Biochemist: The target is a HicB family antitoxin from a Pseudomonadota toxin-antitoxin system.

Target sequence: MSNTMTYRGYTASLTLDPEDKVIVGRVDDVDDIIMFHAENMVEFEANFHQIVDDYIVACQALGGMPEVPARSKLALP

Starting nanobody, with each chain numbered sequentially: DVQLVESGGGSVQAGGSLRLSCAASGKISDIHSMGWFRQAPGKEREGVAAGTTSGRFPYYADSVKGRFTVSLDNAENTVYLQMNSLKPEDTALYYCAASNAPAIILFVPEFYDYWGQGTQVTVSS

Predicted structure:
């Protein structure tokens, strides 16, 4: 079962969390740990797009290459 | 608004253990992510341990993996950092941080909206 979504070359996987009644997303194939959550798929897509846009901006501020999935380490030394 | 208060810092010899607490108060129902950061003198603030408030998938900096453990007590609105096998390199001011955003990049300080005042941990050899 494929529970994924793509945006600007990034892929997110989703997992249901029945205890908290949310959908949890994680962006795949990047070293940074990018997570988001939503109560429905409309919010899920919006939150995914927003964090990808923010990630690209953050990578550009560090002189990164945002047009492909980034391998940059924003948080870890 | 959210307030975070750290406690449990102190001095310990290398190999020892400490448990830090971060008590949250205020509009805590809006908090989706929490983390621990530390800052040694003359260094940048760095992430130590972080995750979502569900506590299901905590992440750790490589330098603390296997030694530090995060846990959450929802009934007390408190996040704990259990620090075992402490080393002099762990000496730092430790901060609790939180975000009310539905999305986050863990360990990036700019994504955390609320910060505690910090609690000092000193590990002597």
């Amino acid at each position: 079962m494929s529970n994924t979504m793509t945006y600007r070359g990034y892929t997110a996987s989703l997992t249901l969390d029945p205890e908290d009644k949310v959908i949890v997303g994680r962006v795949d194939d990047v070293d940074d740990i990018i997570m988001f959550h939503a109560e429905n798929m409309v919010e899920f897509e919006a939150n995914f797009h927003q964090i990808v846009d923010d990630y690209i901006v953050a990578c550009q501020a560090l002189g990164g290459m945002p047009e492909v999935p980034a391998r940059s380490k924003l948080a870890l030394p | 608004d959210v307030q975070l208060v750290e406690s449990g810092g102190g001095s310990v010899q290398a190999g020892g253990s400490l448990r830090l607490s971060c008590a949250a108060s205020g509009k805590i129902s809006d908090i989706h992510s929490m983390g621990w950061f530390r800052q040694a003198p003359g260094k940048e603030r760095e992430g130590v341990a972080a995750g979502t408030t569900s506590g299901r998938f905590p992440y750790y900096a490589d330098s603390v993996k296997g030694r530090f453990t995060v846990s959450l007590d929802n009934a007390e609105n408190t996040v704990y950092l259990q620090m075992n096998s402490l080393k002099p390199e762990d000496t730092a001011l430790y901060y609790c941080a939180a975000s009310n955003a539905p999305a986050i990049i863990l360990f990036v300080p700019e994504f955390y909206d609320y910060w505690g005042q910090g609690t000092q941990v000193t590990v002597s050899s």

Structural biologist: All structures and binding outcomes here are computed predictions, not laboratory measurements.

Biochemist: What does V108R, in the binder's CDR3 loop, do?

Structural biologist: Predicted binding is stronger. Val108 has no consistent contact with the target, whereas Arg108 forms a salt bridge with target Asp32. Binder Ile105 also gains contact with Asp32, and Phe111 with target Ala58, though binder Arg56 loses its salt bridge to target Asp17. The long, positive side chain probably helps by reaching a carboxylate that valine cannot use. This variant becomes the template for further changes.

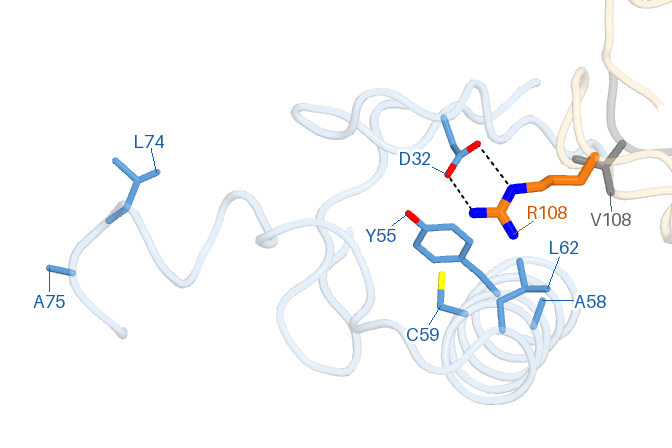
V108R is shown with the old side chain in gray, the new one in orange, and target residues including Asp32, Tyr55 and Ala58 in blue. Only one of the repeated predictions is pictured each time, with dashes for its possible hydrogen bonds; the description keeps to bonds found in a majority of the models.

Biochemist: And reversing that charge with R108D?

Structural biologist: That is computed to be highly unfavorable. The template pairs Arg108 with target Asp32, but with aspartate there the binder has no reliable placement. A likely reason is that attraction gives way to repulsion between carboxylates. Arg108 stays.

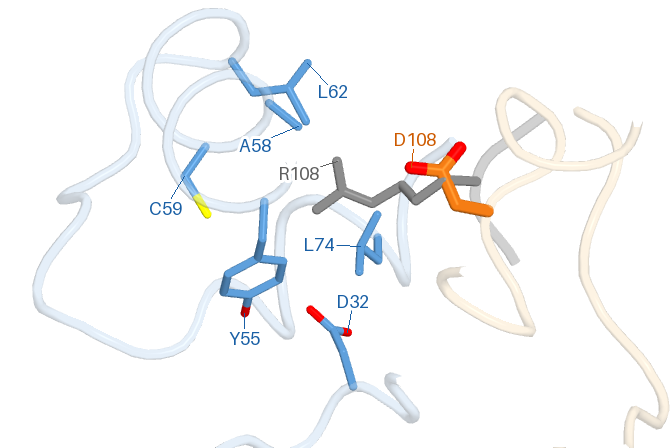
R108D is shown with target residues including Asp32, Tyr55 and Leu62.

Biochemist: What about I104E, also in CDR3?

Structural biologist: The modelled interface deteriorates sharply. Glu104 keeps the main-chain hydrogen bond that isoleucine makes with target Met35. Binder Thr52 loses its contact with Met35, while others appear, including binder Phe107 against target Ile33. The contacts alone hardly explain so large a drop, but a charge beside the nonpolar methionine may be costly.

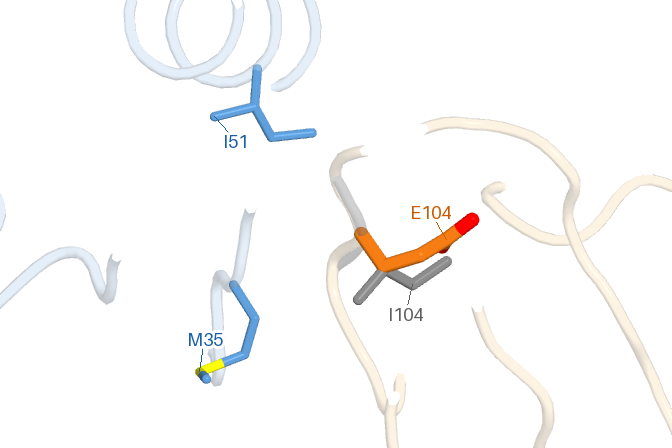
I104E is shown with target Met35 and Ile51.

Biochemist: How do I31L in CDR1 and P102V in CDR3 fare together?

Structural biologist: The predicted effect is strongly negative. Binder residue 31 makes no lasting target contact either way. Val102 keeps proline's backbone hydrogen bonds to target His37 but loses the packing against target Asn47. Among other rearrangements, binder Ile105 leaves target Ile51, and Phe111 leaves target Asp54. Proline's rigid ring may hold the loop in shape, though neither change is tested alone.

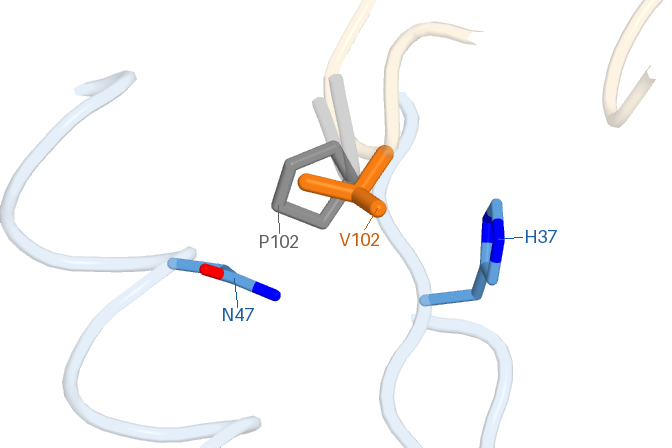
P102V is shown with target His37 and Asn47.

Biochemist: What happens with H32T in CDR1?

Structural biologist: It is predicted to be harmless, with no real gain. Threonine rests against target His37 as the binder's histidine does, which suggests that this contact does not need an imidazole ring. The template keeps His32.

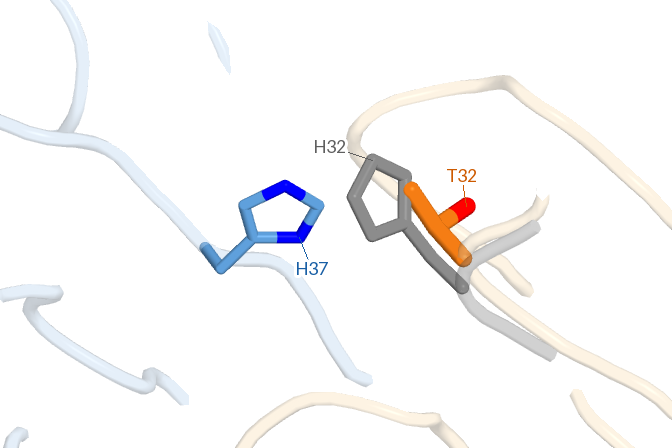
H32T is shown with target His37.

Biochemist: And T52S in CDR2 combined with I104P?

Structural biologist: Predicted binding is much weaker, and no dependable arrangement of the complex emerges. In the template, Thr52 lies against target Met35, and Ile104 hydrogen-bonds to that residue backbone to backbone. Proline has no amide hydrogen and restricts the main chain, so it plausibly disrupts pairing with the target's strand. The serine could contribute too.

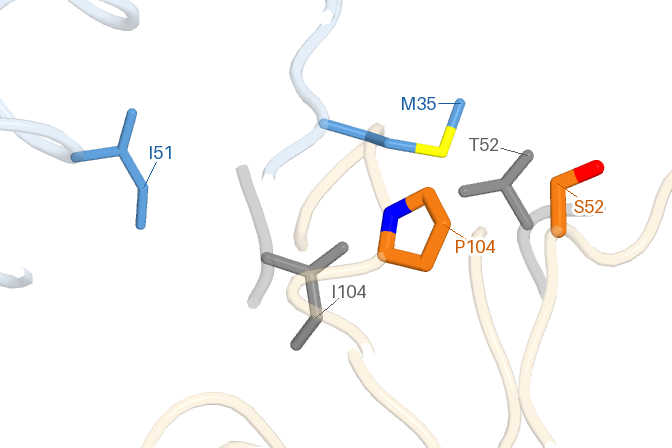
I104P and T52S are shown with target Met35 and Ile51, with the variant laid onto the earlier design's pose.

Biochemist: How does A103S in CDR3 compare with the template?

Structural biologist: The predicted effect is neutral. Serine sits against target Phe36 and Ile51 just as alanine does, so there seems to be room for a small hydroxyl but no reward for it. Ala103 is retained.

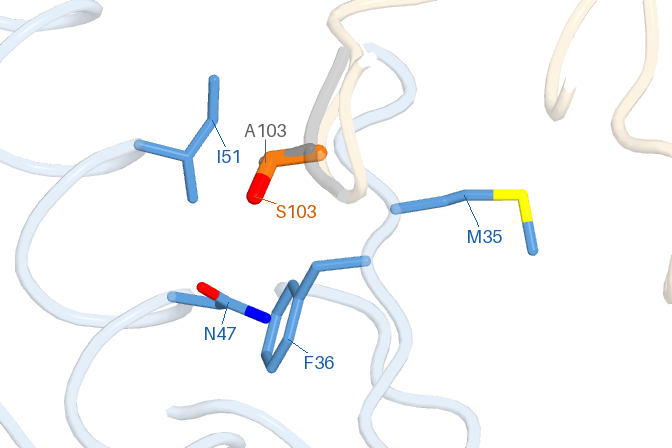
A103S is shown with target Met35, Phe36, Asn47 and Ile51.

Biochemist: What about I105M with F111W, both in CDR3?

Structural biologist: The pair is predicted to be very harmful. Ile105 nestles among target Asp32, Ile34, Ile51 and Tyr55, and methionine keeps only Ile34 and Tyr55. Phe111 lies along target Ile51, Asp54 and Ala58, and tryptophan keeps only Ile51. The binder also shifts, picking up contacts such as its Phe57 with target Thr15. The longer and bulkier side chains may fit poorly against the target's helix, but their effects cannot be separated.

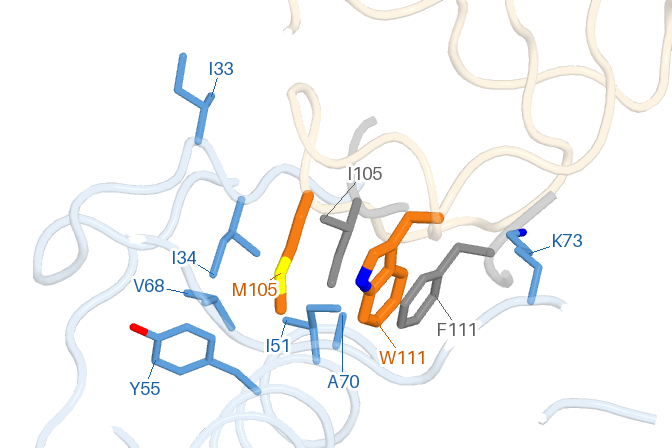
I105M and F111W are shown with target residues including Ile34, Ile51 and Tyr55.

Biochemist: And I105L by itself?

Structural biologist: It is computed to be strongly unfavorable. Where isoleucine touches both the target's strand at Ile34 and its helix at Ile51 and Tyr55, leucine leaves the binder's position uncertain. The two are equal in size and similarly hydrophobic, so shape is the likely issue: isoleucine branches at the beta carbon, which also suits an extended backbone, and leucine branches one carbon further out.

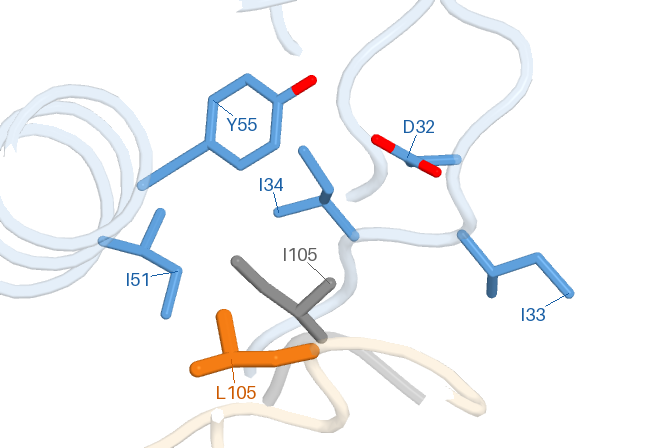
I105L is shown with target Asp32, Ile33, Ile34, Ile51 and Tyr55.

Biochemist: What does E110P do, further along CDR3?

Structural biologist: Predicted binding is weaker. Glu110 only grazes target Ala58, and proline makes no persistent contact. Losing so little does not readily explain the result, but proline may constrain the backbone next to binder Phe111. The template is unchanged.

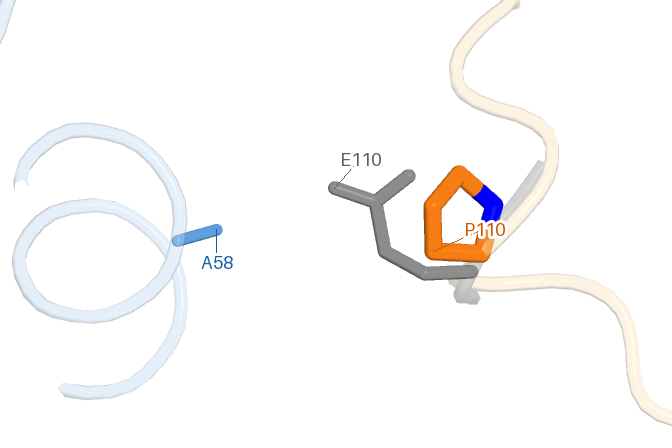
E110P is shown with target Ala58.

Biochemist: Back at binder position 103, what about A103L?

Structural biologist: The modelled interface deteriorates badly, to the point that the binder cannot be placed with confidence. Alanine's methyl group tucks against target Phe36 and Ile51. Leucine suits those neighbours chemically, but since serine is tolerated, the space is probably just too small for it.

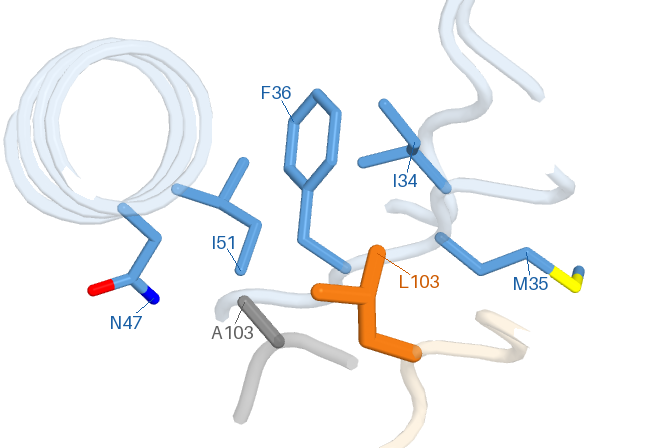
A103L is shown with target residues including Phe36 and Ile51, with the variant laid onto the earlier design's pose.

Biochemist: How about Y59F in CDR2?

Structural biologist: Predicted binding is essentially unchanged. Removing the hydroxyl removes a hydrogen bond to target Arg26, but the ring still lies against Arg26 and Ile33 of the target. That suggests the hydrogen bond adds little, perhaps because water can satisfy both partners. Tyr59 remains.

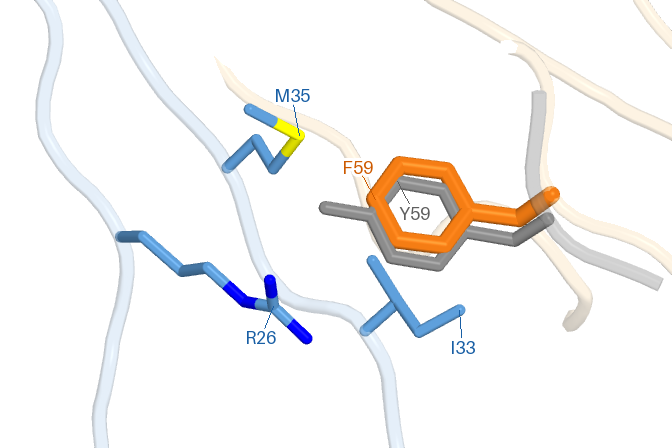
Y59F is shown with target Arg26, Ile33 and Met35.

Biochemist: And A103D?

Structural biologist: The predicted effect is large and negative. Alanine's fit against target Phe36 and Ile51 gives way to a complex too uncertain to read contacts from. Aspartate is larger than alanine or serine, and burying its charge against nonpolar residues would presumably cost it its surrounding water with nothing in return.

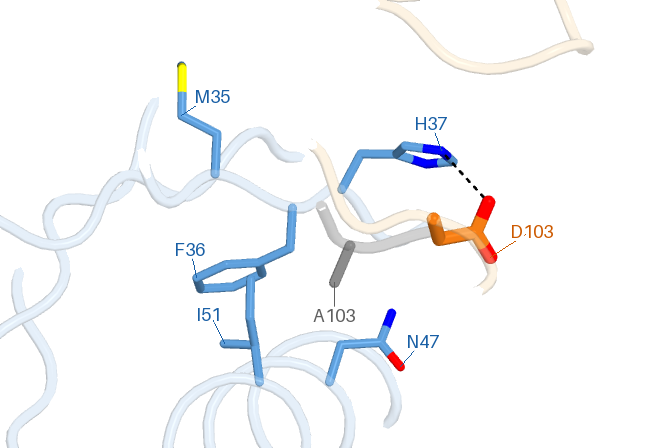
A103D is shown with target Met35, Phe36, His37, Asn47 and Ile51.

Biochemist: What comes of pairing H32Q with T52S?

Structural biologist: This variant is predicted to be harmful. Gln32 keeps histidine's packing against target His37 and adds a hydrogen bond to it, while Ser52, lacking threonine's methyl group, now only brushes target Met35. Binder Leu106 and Phe107 gain contacts with target Met35 and Ile33, respectively. Looser packing at position 52 could be responsible, although neither change is isolated. An added hydrogen bond is no guarantee of a gain, and both changes are dropped.

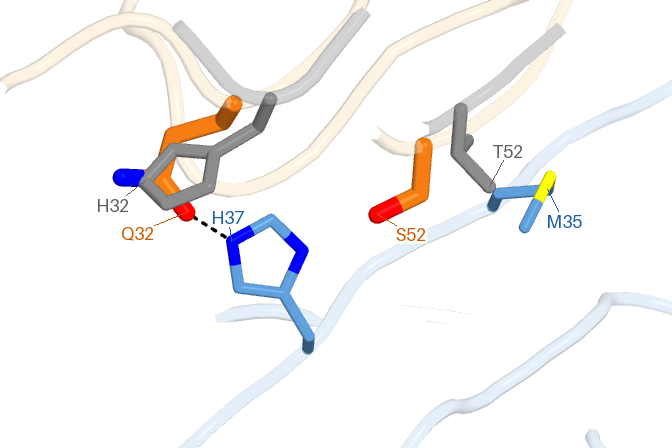
H32Q and T52S are shown with target Met35 and His37.

Biochemist: What about I105V together with E110Q?

Structural biologist: The modelled interface improves, and this variant becomes the template. Val105 keeps isoleucine's contacts with target Asp32, Ile34, Ile51 and Tyr55. Gln110 skims target Ala58, as glutamate does, and now Leu62 as well. Binder Arg108 also adds packing against target Asp32. Valine preserves the beta branch that leucine and methionine lack, and glutamine removes a negative charge near a surface bearing Asp32 and Asp54. Either or both could account for the gain.

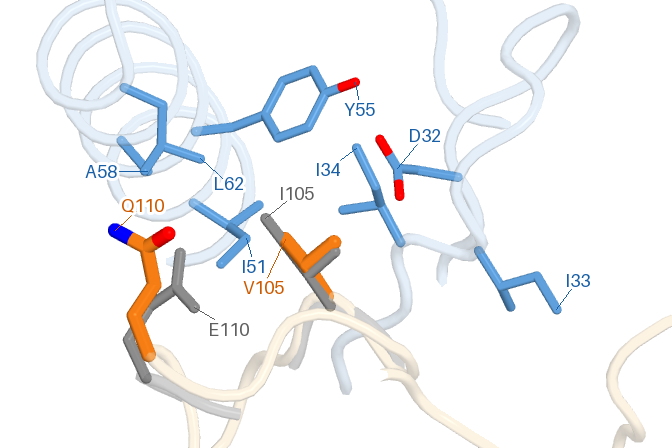
I105V and E110Q are shown with target residues including Asp32, Ile34, Ile51, Tyr55, Ala58 and Leu62.

Biochemist: And F111K?

Structural biologist: Predicted binding is far weaker. Phe111 covers Ile51, Asp54 and Ala58 on the target's helix, and with lysine there is no trustworthy binding mode. Lysine could in principle pair with Asp54, but a flexible, charged chain seems a poor substitute for a broad nonpolar ring. Phe111 stays.

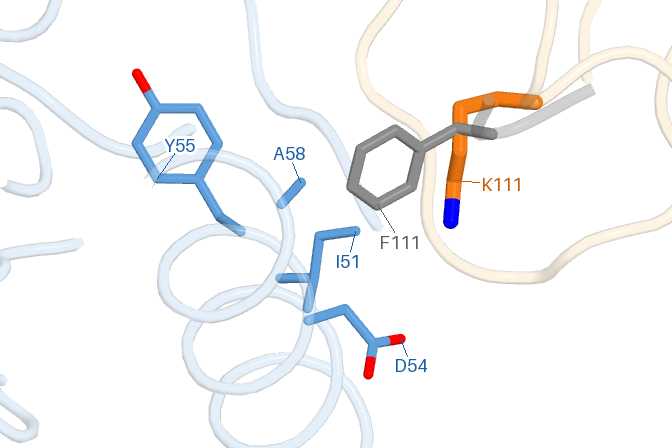
F111K is shown with target Ile51, Asp54, Tyr55 and Ala58.

Biochemist: Which design comes out best overall?

Structural biologist: The one carrying V108R, I105V and E110Q. Its predicted binding is much stronger than the starting nanobody's, and its interface is modelled with confidence.

Final sequence: DVQLVESGGGSVQAGGSLRLSCAASGKISDIHSMGWFRQAPGKEREGVAAGTTSGRFPYYADSVKGRFTVSLDNAENTVYLQMNSLKPEDTALYYCAASNAPAIVLFRPQFYDYWGQGTQVTVSS

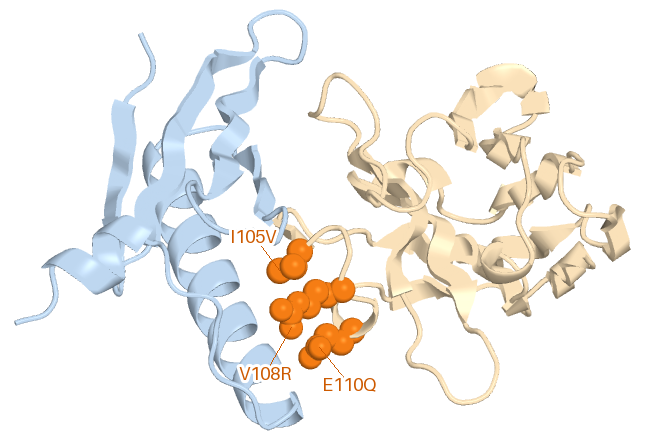
The whole final complex is shown with the target in pale blue, the binder in pale orange, and the side chains that differ from the start as orange spheres.

Biochemist: So what does this target want from a binder?

Structural biologist: The predictions favor a CDR3 that runs along the target's strand, with binder Pro102, Ile104 and Leu106 making backbone hydrogen bonds to target His37, Met35 and Ile33, respectively. On that frame, they favor a small residue at 103, alanine or serine, against target Phe36 and Ile51, and a beta-branched nonpolar one at 105, valine or isoleucine, between strand and helix. They also favor arginine at 108 to pair with target Asp32, and phenylalanine at 111 to cover the helix. Glutamine suits 110, at least alongside Val105.

Outside CDR3 there is some latitude, since the binder tolerates threonine at 32 and phenylalanine at 59, which both preserve packing. Thr52 and Pro102 look worth keeping, though that evidence comes only from paired changes.

The predictions argue against bulk or charge at 103, glutamate at 104, leucine at 105, aspartate at 108, proline at 110 and lysine at 111. Proline at 104, methionine at 105 and tryptophan at 111 are also suspect, but each appears only alongside another change.